Reading an antibody interface, swap by swap

The surface covered by this antibody Fv lies near the C-terminus of its target, a putative colanic acid biosynthesis acetyltransferase from an Opitutae bacterium. It centers on a strand that mixes hydrophobic side chains with lysines, and it extends into the neighboring loops.

Target sequence: MGAQIGDSCLIQQRVDILTPWNLIMEDCVVLAHDVRILNFTTVTIHSMTVISQYTNLCTGTHDYTHPHFPLIFKPIVIGAESWVASGAFIAPGVTLGRGCVIGANAVVTKDMPEWTVCAGNPCKVIKVRVIQS

Starting Fv: VH: QVQLQQPGAELVMPGASVKLSCKASGYTFTLYWIHWVKQRPGEGLEWIGEILPKHNYINDNQKFKGKATLTVDKSSSTAYMQLSSLTSEDSAVYYCARNDVDGDTPIPMAYWGQGTSVTVSS VL: DIQMTQSPSSLSASLGGKVTITCKASQDVSNELAWYQHKPGKGPRLLIHYASKLQPGIPSRFSGSGSGRDYSFSISNLEPVDIATYYCLQYYIGDTFGAGTKLELK

Structure prediction before any mutation:
């Protein structure tokens, strides 16, 4: 296995993790079915975060400004208490702040601030996430 | 009743800087985007950028990079735009505006200030 | 950057008539397209968002339609208060105004 997995995590069926030793999951993280983690370098998922079905976390890309298109690897960090909805794509090097909500089928190519609702392709900040008491 | 209050006019010298204010009231200031828009005499509206006050998170028009700097003061519910290295091209009316949302659906600049007329004297 | 081509640049029409203004985006903006009315000495007024959704308090004689790259805005039963400059705005990626359409009554 090789992954660093916290307590009370749930990994559903058909989750694909390219390099389990490069995955760090804190406590109470959910990876829903058919999530793909193409982790050529570190992916860190902080506590109480849900990654919904068919979401891709991809740490690899090519430098298209270079004529030989070399491979580039950049880590992904998903902050605690986040929810990444169904079918999202998280690009290399993206950090999601604590409490981010990423809308279904969003394509996240840059960092998203904590406690925001974000959506779209390319993904953009829509509004502040307000927790009801 | 959302209100955005802007000073009516600013007279400034070429090469100087000016800091335009937009004082918000009637809503929770930190939760909504504040936009800035430029209009030169006889010309159309031009989007400068936006700031989300809770995070100081900024999206801006690259055309205004180095010209316009967006900030907020959360304690006074006031957004600011600083214009630097002023030239006659910067003489314009500058509006601030607030977005809206319907659930998770964005609504663009829905509430507007009356604008500040900036005149760069020779 | 998304470019917005607004047509026509100016328009004269008769009281009670109908006008149509168009905006074409350089790429698909997924209906994140708004229409504004701007009168001298006042801040712009949002009329329509999401291509066709009227803002509260805006008369039904204002309408918007379109999808993808091609959007239209119409005013029917023109009134003197409709004399203004009208702008489209795409808010899909960044914000880009069209160049504007001056509306005058004959």
């Amino acid at each position: 296995m090789g992954a660093q997995i916290g307590d009370s995590c749930l990994i559903q069926q058909r989750v694909d993790i390219l390099t389990p030793w490069n995955l760090i999951m804190e406590d109470c993280v959910v990876l829903a079915h058919d999530v793909r983690i193409l982790n050529f370098t570190t992916v860190t998922i902080h506590s109480m975060t849900v990654i919904s079905q068919y979401t891709n976390l991809c740490t690899g890309t090519h430098d298209y400004t270079h004529p030989h298109f070399p491979l580039i690897f950049k880590p992904i960090v998903i902050g605690a208490e986040s929810w990444v909805a169904s079918g999202a794509f998280i690009a290399p090097g993206v950090t999601l702040g604590r409490g981010c909500v990423i809308g279904a089928n969003a394509v996240v190519t840059k960092d998203m601030p904590e406690w925001t609702v974000c959506a779209g392709n390319p993904c953009k900040v829509i509004k502040v996430r307000v927790i009801q008491s | 009743q959302v209100q955005l209050q802007q000073p009516g006019a600013e007279l400034v010298m070429p090469g100087a800087s000016v800091k335009l204010s937009c004082k918000a009231s009637g809503y929770t200031f930190t939760l909504y985007w504040i936009h800035w828009v430029k209009q030169r005499p006889g010309e159309g509206l031009e989007w400068i950028g936006e700031i989300l006050p809770k995070h100081n998170y900024i999206n801006d028009n690259q055309k205004f990079k180095g010209k316009a700097t967006l900030t907020v003061d959360k304690s006074s519910s006031t957004a600011y735009m600083q214009l630097s290295s002023l030239t006659s091209e910067d003489s314009a009316v500058y509006y601030c505006a607030r977005n809206d949302v319907d659930g998770d659906t964005p609504i663009p600049m829905a509430y507007w200030g009356q604008g500040t007329s900036v005149t760069v004297s020779s | 950057d998304i470019q917005m081509t607004q047509s026509p640049s100016s328009l004269s029409a008769s009281l009670g008539g109908k006008v149509t203004i168009t905006c074409k985006a350089s790429q698909d903006v997924s209906n994140e397209l708004a229409w504004y009315q701007h009168k001298p000495g006042k801040g712009p007024r949002l009329l329509i968002h999401y291509a066709s959704k009227l803002q509260p308090g805006i008369p039904s004689r204002f309408s918007g339609s379109g999808s993808g790259r091609d959007y239209s805005f119409s005013i029917s039963n023109l009134e003197p208060v409709d004399i203004a400059t009208y702008y489209c705005l795409q808010y899909y990626i960044g914000d880009t105004f069209g160049a504007g359409t001056k509306l005058e009554l004959k």

All structures and binding outcomes here are computed, not measured. Binder residues carry HC (heavy chain) or LC (light chain), and residues without a prefix belong to the target. Numbering runs sequentially along each chain and follows no antibody scheme.

In the starting model, the heavy chain lies over V125 to V128 of the strand and reaches P113, E114 and V130 in the loops. The light chain meets N121, P122 and K124. Each round makes a swap in the parent sequence, meaning the best design so far.

Round 1. The HC G103Y mutant is predicted to bind the target less avidly than the parent sequence. In CDR-H3, the glycine backbone hydrogen-bonds to K127. With tyrosine, that bond disappears, the ring rests against F89 and the binder shifts on the target. The new contact apparently does not make up for disturbing the original arrangement, so glycine stays.

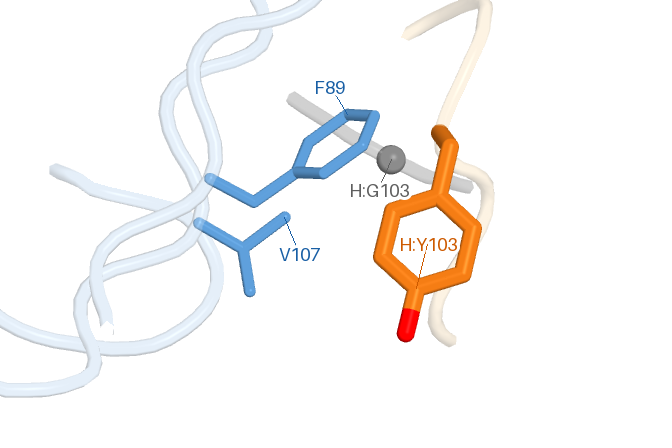
HC G103Y near target F89 and V107, with the old binder laid onto the new pose, the old residue in gray, the new side chain in orange and target residues in blue. Dashes in these pictures mark polar contacts in a single prediction; only those that persist from model to model count as bonds in the text.

Round 2. Incorporating HC D104E is expected to reduce affinity sharply. The CDR-H3 aspartate forms a salt bridge with K127, whereas the glutamate variant cannot be placed reliably on the target. Both side chains are negative and differ by just one methylene, which suggests that reach and geometry matter here as well as charge.

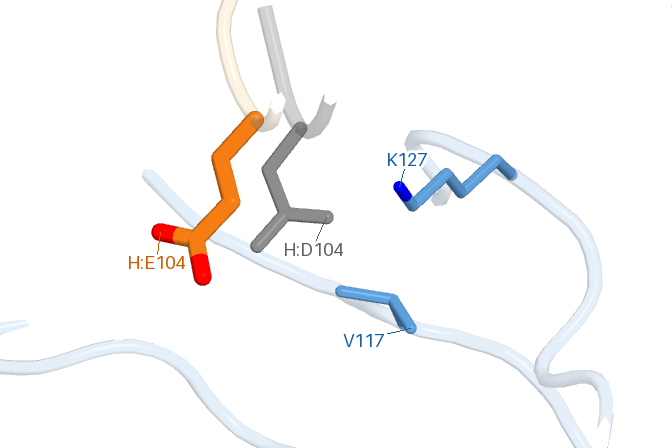
HC D104E with target V117 and K127.

Round 3. Let's talk about LC Y92H. It is predicted to help binding to the target. The CDR-L3 tyrosine hydrogen-bonds to the backbone of N121, while its own backbone bonds to K124. Histidine keeps only the bond to K124. A lost bond does not explain a gain, though the smaller ring may sit more comfortably here. LC H92 joins the parent sequence.

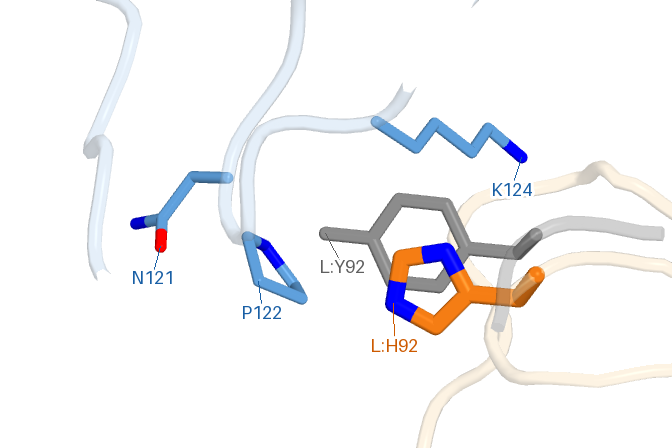
LC Y92H beside target N121, P122 and K124.

Round 4. Following HC V101L, computed affinity stays about level with that of the parent sequence. Valine and leucine both lean against K127, whose long aliphatic stem can partner a hydrophobic side chain. Elsewhere, HC H55 picks up a contact with V128, to no clear benefit. The parent sequence keeps its valine.

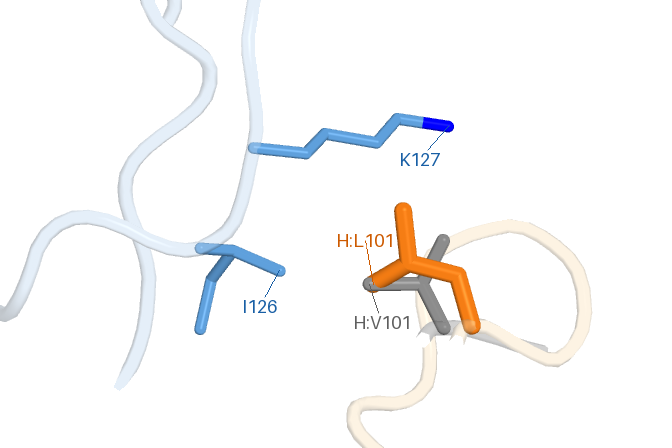
HC V101L next to target I126 and K127.

Round 5. The HC L52N variant is one to drop: it is predicted to bind far worse. The CDR-H2 leucine nestles against V128, and with asparagine the model finds no dependable binding arrangement. The two side chains are broadly similar in size, so the likely problem is a polar amide facing a hydrophobic surface.

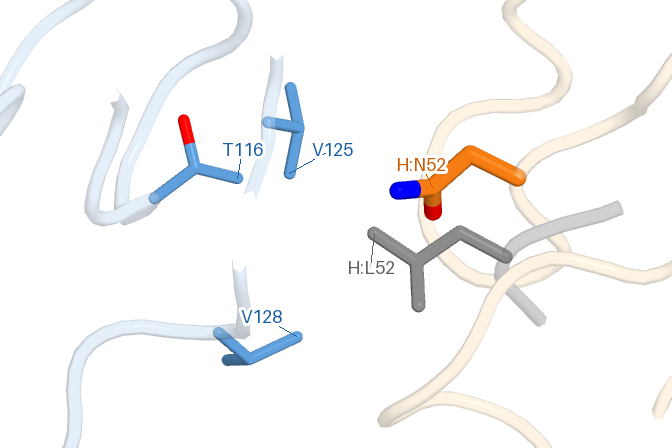
HC L52N with target T116, V125 and V128.

Round 6. The HC G103Y mutant, now made in the LC H92 background, is expected to bind far less avidly than the parent sequence. This time tyrosine retains glycine's backbone hydrogen bond to K127, so the contacts do not account for the loss. Together with round 1, this suggests that the loop needs glycine's small size or backbone freedom.

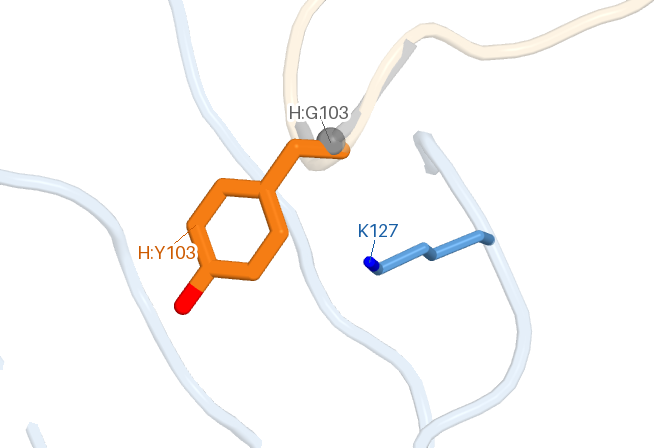
HC G103Y beside target K127.

Round 7. Incorporating HC L31I is predicted to reduce affinity. Leucine in CDR-H1 touches both V128 and V130, but isoleucine reaches only V128. These isomers are similarly hydrophobic, yet isoleucine branches closer to the backbone, a shape that seems less able to span the two valines.

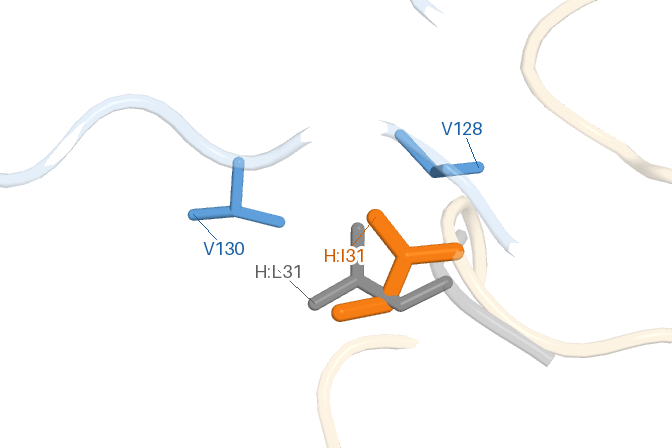
HC L31I with target V128 and V130.

Round 8. Let's talk about HC L31K. It badly hurts predicted binding. Where leucine covers V128 and V130, lysine leaves the complex without a trustworthy model. Valines offer nothing to offset the cost of pulling a charge out of water, which probably explains why this swap does more harm than isoleucine. HC L31 stays.

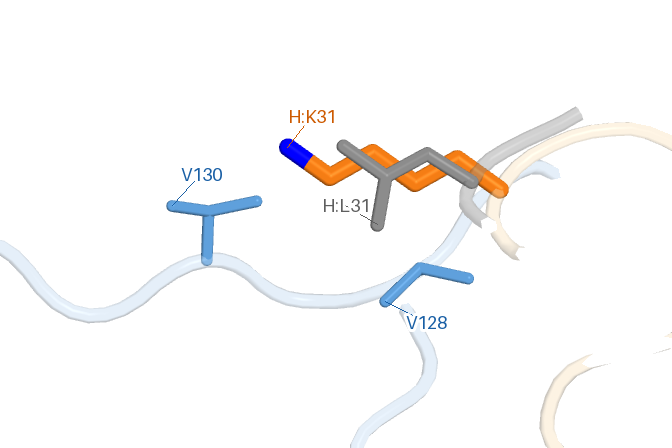
HC L31K near target V128 and V130.

Round 9. Following LC E32G, computed affinity falls steeply relative to the parent sequence. The CDR-L1 glutamate makes a salt bridge with K124, while glycine holds no lasting contact with the target. Losing that charge pair is the simplest explanation, although glycine may also loosen the loop.

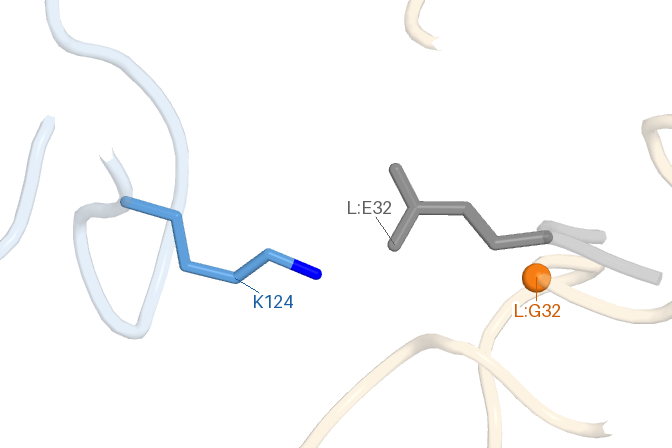
LC E32G with target K124.

Round 10. The HC H55Y variant is a drop, with far worse binding predicted. Histidine in CDR-H2 lies against P113 and hydrogen-bonds to the backbone of E114. With tyrosine, the binder's placement becomes uncertain. The longer aromatic side chain may simply not fit against this target loop.

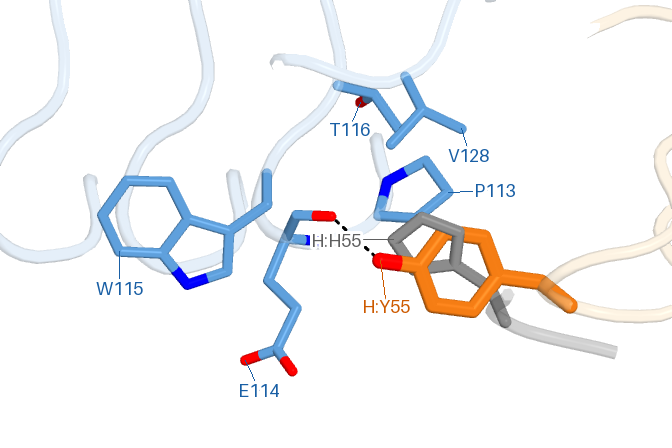
HC H55Y among target P113, E114, W115, T116 and V128.

Round 11. The HC Y57F mutant is expected to bind less avidly than the parent sequence. In that parent, the CDR-H2 tyrosine contacts V125, and phenylalanine touches both V125 and P113. The contacts therefore leave the decline unexplained. Only a hydroxyl is removed, so that group may help through solvation or loop positioning. Tyrosine stays.

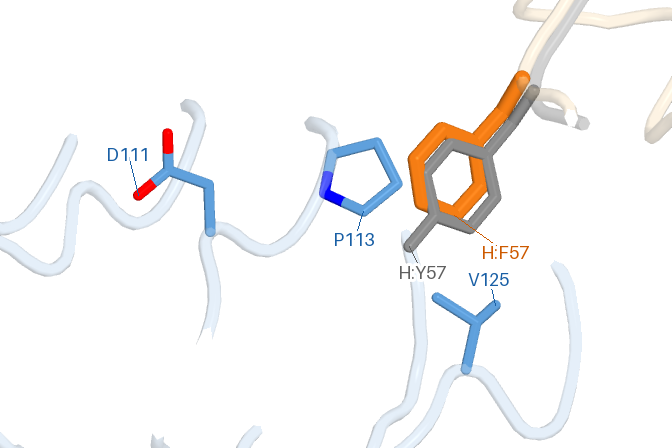
HC Y57F with target D111, P113 and V125.

Round 12. Incorporating HC W33F is predicted to boost affinity. Both rings rest on V125 from CDR-H1. Elsewhere, HC V101 gains a contact with I126, and LC H92 loses its backbone hydrogen bond to K124. One reading is that the smaller ring preserves the hydrophobic contact while letting the interface settle differently. HC F33 is carried forward alongside LC H92.

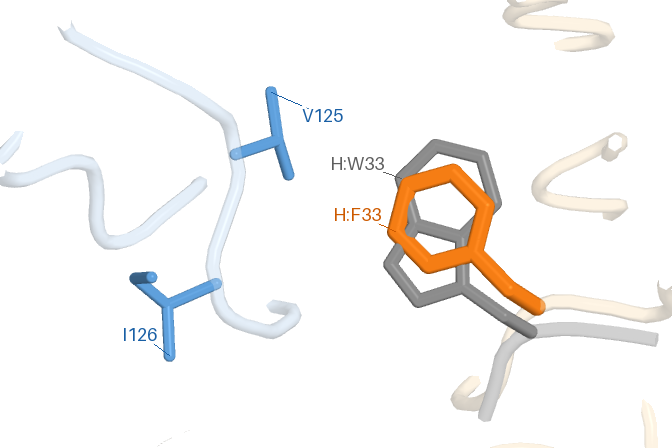
HC W33F beside target V125 and I126.

Round 13. Let's talk about HC P106Y. It leaves predicted binding essentially unchanged. Tyrosine takes over the CDR-H3 proline's contact with I126, while HC V101 loses touch with that same residue. The position seems to accept quite different rings against I126, but with no advantage to tyrosine, proline remains.

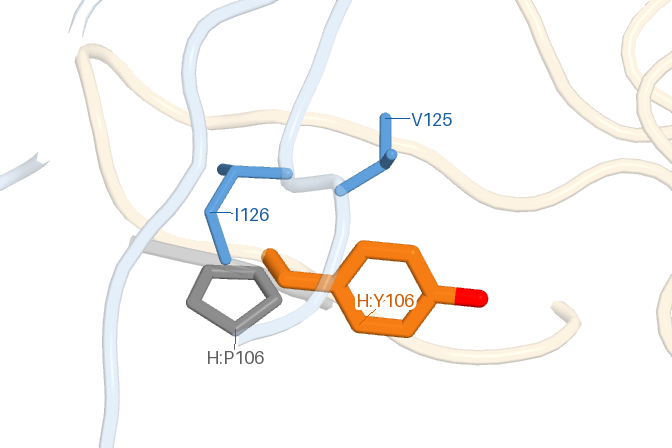
HC P106Y near target V125 and I126.

Round 14. Following LC H92R, computed affinity is roughly maintained relative to the parent sequence. By now histidine only grazes N121, P122 and K124. Arginine forms a hydrogen bond to the backbone of N121, as the original tyrosine does. That bond brings no evident net benefit in either case, perhaps because water satisfies the backbone equally well. Histidine stays.

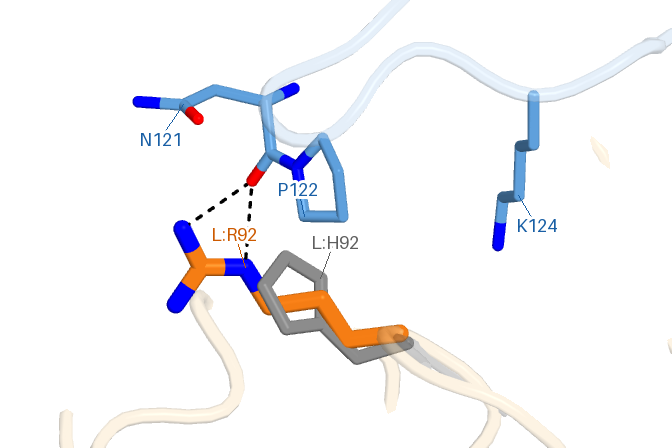
LC H92R with target N121, P122 and K124.

Round 15. The HC H55V variant is a keeper: it is predicted to bind the target better. Valine maintains the contact with P113 but gives up the hydrogen bond to the E114 backbone, and HC V101 no longer contacts I126. Those losses do not explain the gain. Set beside the tyrosine of round 10, however, the result suggests that a compact hydrophobic side chain suits P113. HC V55 enters the parent sequence.

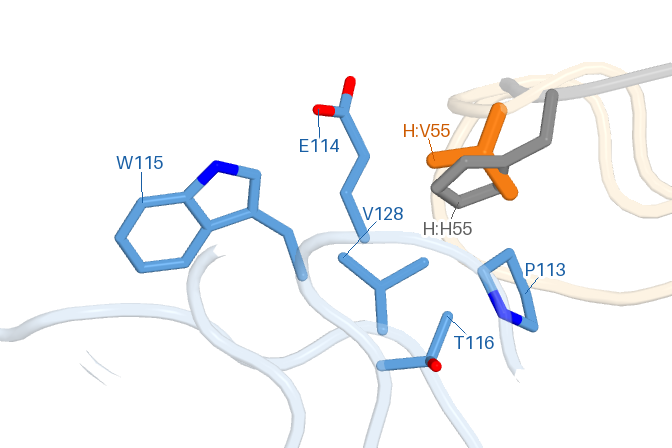
HC H55V among target P113, E114, W115, T116 and V128.

Round 16. The HC T30I mutant is expected to bind much as the parent sequence does. Threonine in CDR-H1 only brushes V128, and isoleucine does no more. Extra hydrophobic surface presumably earns little when it is not buried against the target, and the swap is not retained.

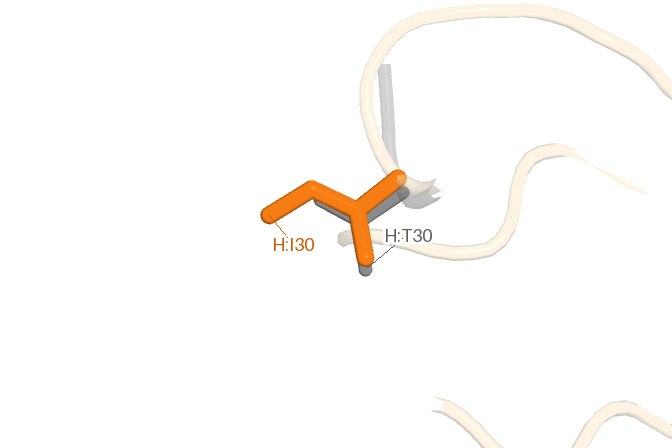
HC T30I, with no target residue close enough to be drawn.

Round 17. Incorporating LC H92P is predicted to reduce affinity. Proline presses against K124, where histidine makes only glancing contact, but neighboring LC Y91 loses its backbone hydrogen bond to that lysine. Proline restricts backbone geometry and may pull CDR-L3 out of the shape that supports this bond. The parent sequence stands.

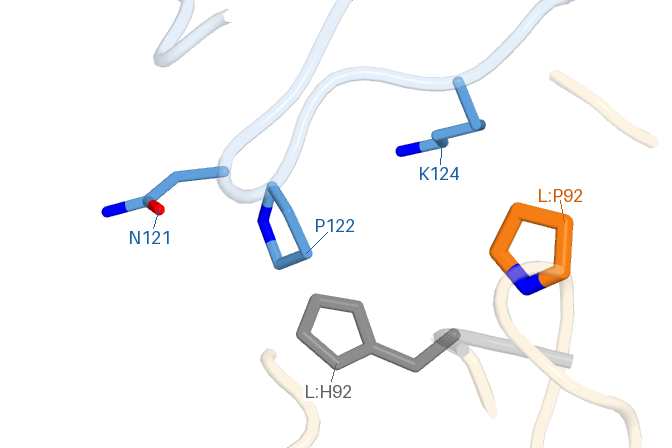
LC H92P beside target N121, P122 and K124.

The best design overall combines HC W33F/H55V with LC Y92H. It is predicted to bind far better than the starting Fv, and its interface is modeled with confidence.

Final Fv: VH: QVQLQQPGAELVMPGASVKLSCKASGYTFTLYFIHWVKQRPGEGLEWIGEILPKVNYINDNQKFKGKATLTVDKSSSTAYMQLSSLTSEDSAVYYCARNDVDGDTPIPMAYWGQGTSVTVSS VL: DIQMTQSPSSLSASLGGKVTITCKASQDVSNELAWYQHKPGKGPRLLIHYASKLQPGIPSRFSGSGSGRDYSFSISNLEPVDIATYYCLQYHIGDTFGAGTKLELK

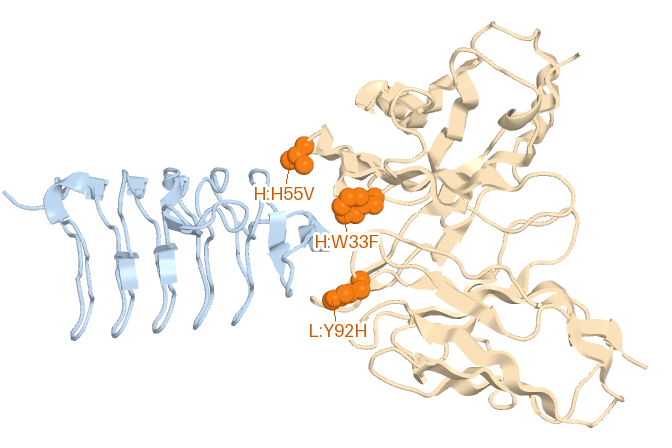
The whole final complex, with the target in pale blue, the binder in pale orange and the side chains that differ from the start as orange spheres.

So what does this target want from a binder? The predictions favor an acidic partner for each lysine on the strand: glutamate at LC 32 for K124, and aspartate at HC 104 for K127. Backbone hydrogen bonds from LC Y91 and HC G103 accompany these salt bridges. Avoid removing the first acid or lengthening the second, and avoid a bulky ring at HC 103 or proline at LC 92.

Around those charges, the predictions favor well-fitted hydrophobic contacts. Leucine at HC 31 spans V128 and V130, and leucine at HC 52 covers V128. Phenylalanine at HC 33 and tyrosine at HC 57 meet V125, while a compact valine at HC 55 sits on P113. HC K54 against V128 and LC I93 against P122 complete the interface, though neither is varied here. Avoid a charge or an earlier branch at HC 31, a polar amide at HC 52, a large ring at HC 55 and loss of the hydroxyl at HC 57.

There is more latitude at HC 30, HC 101 and HC 106, where the swaps tried make little predicted difference, and at LC 92, where histidine and arginine fare about equally. Across this surface, the predictions favor matched charges and side chains of suitable size over simply adding contacts or hydrogen bonds.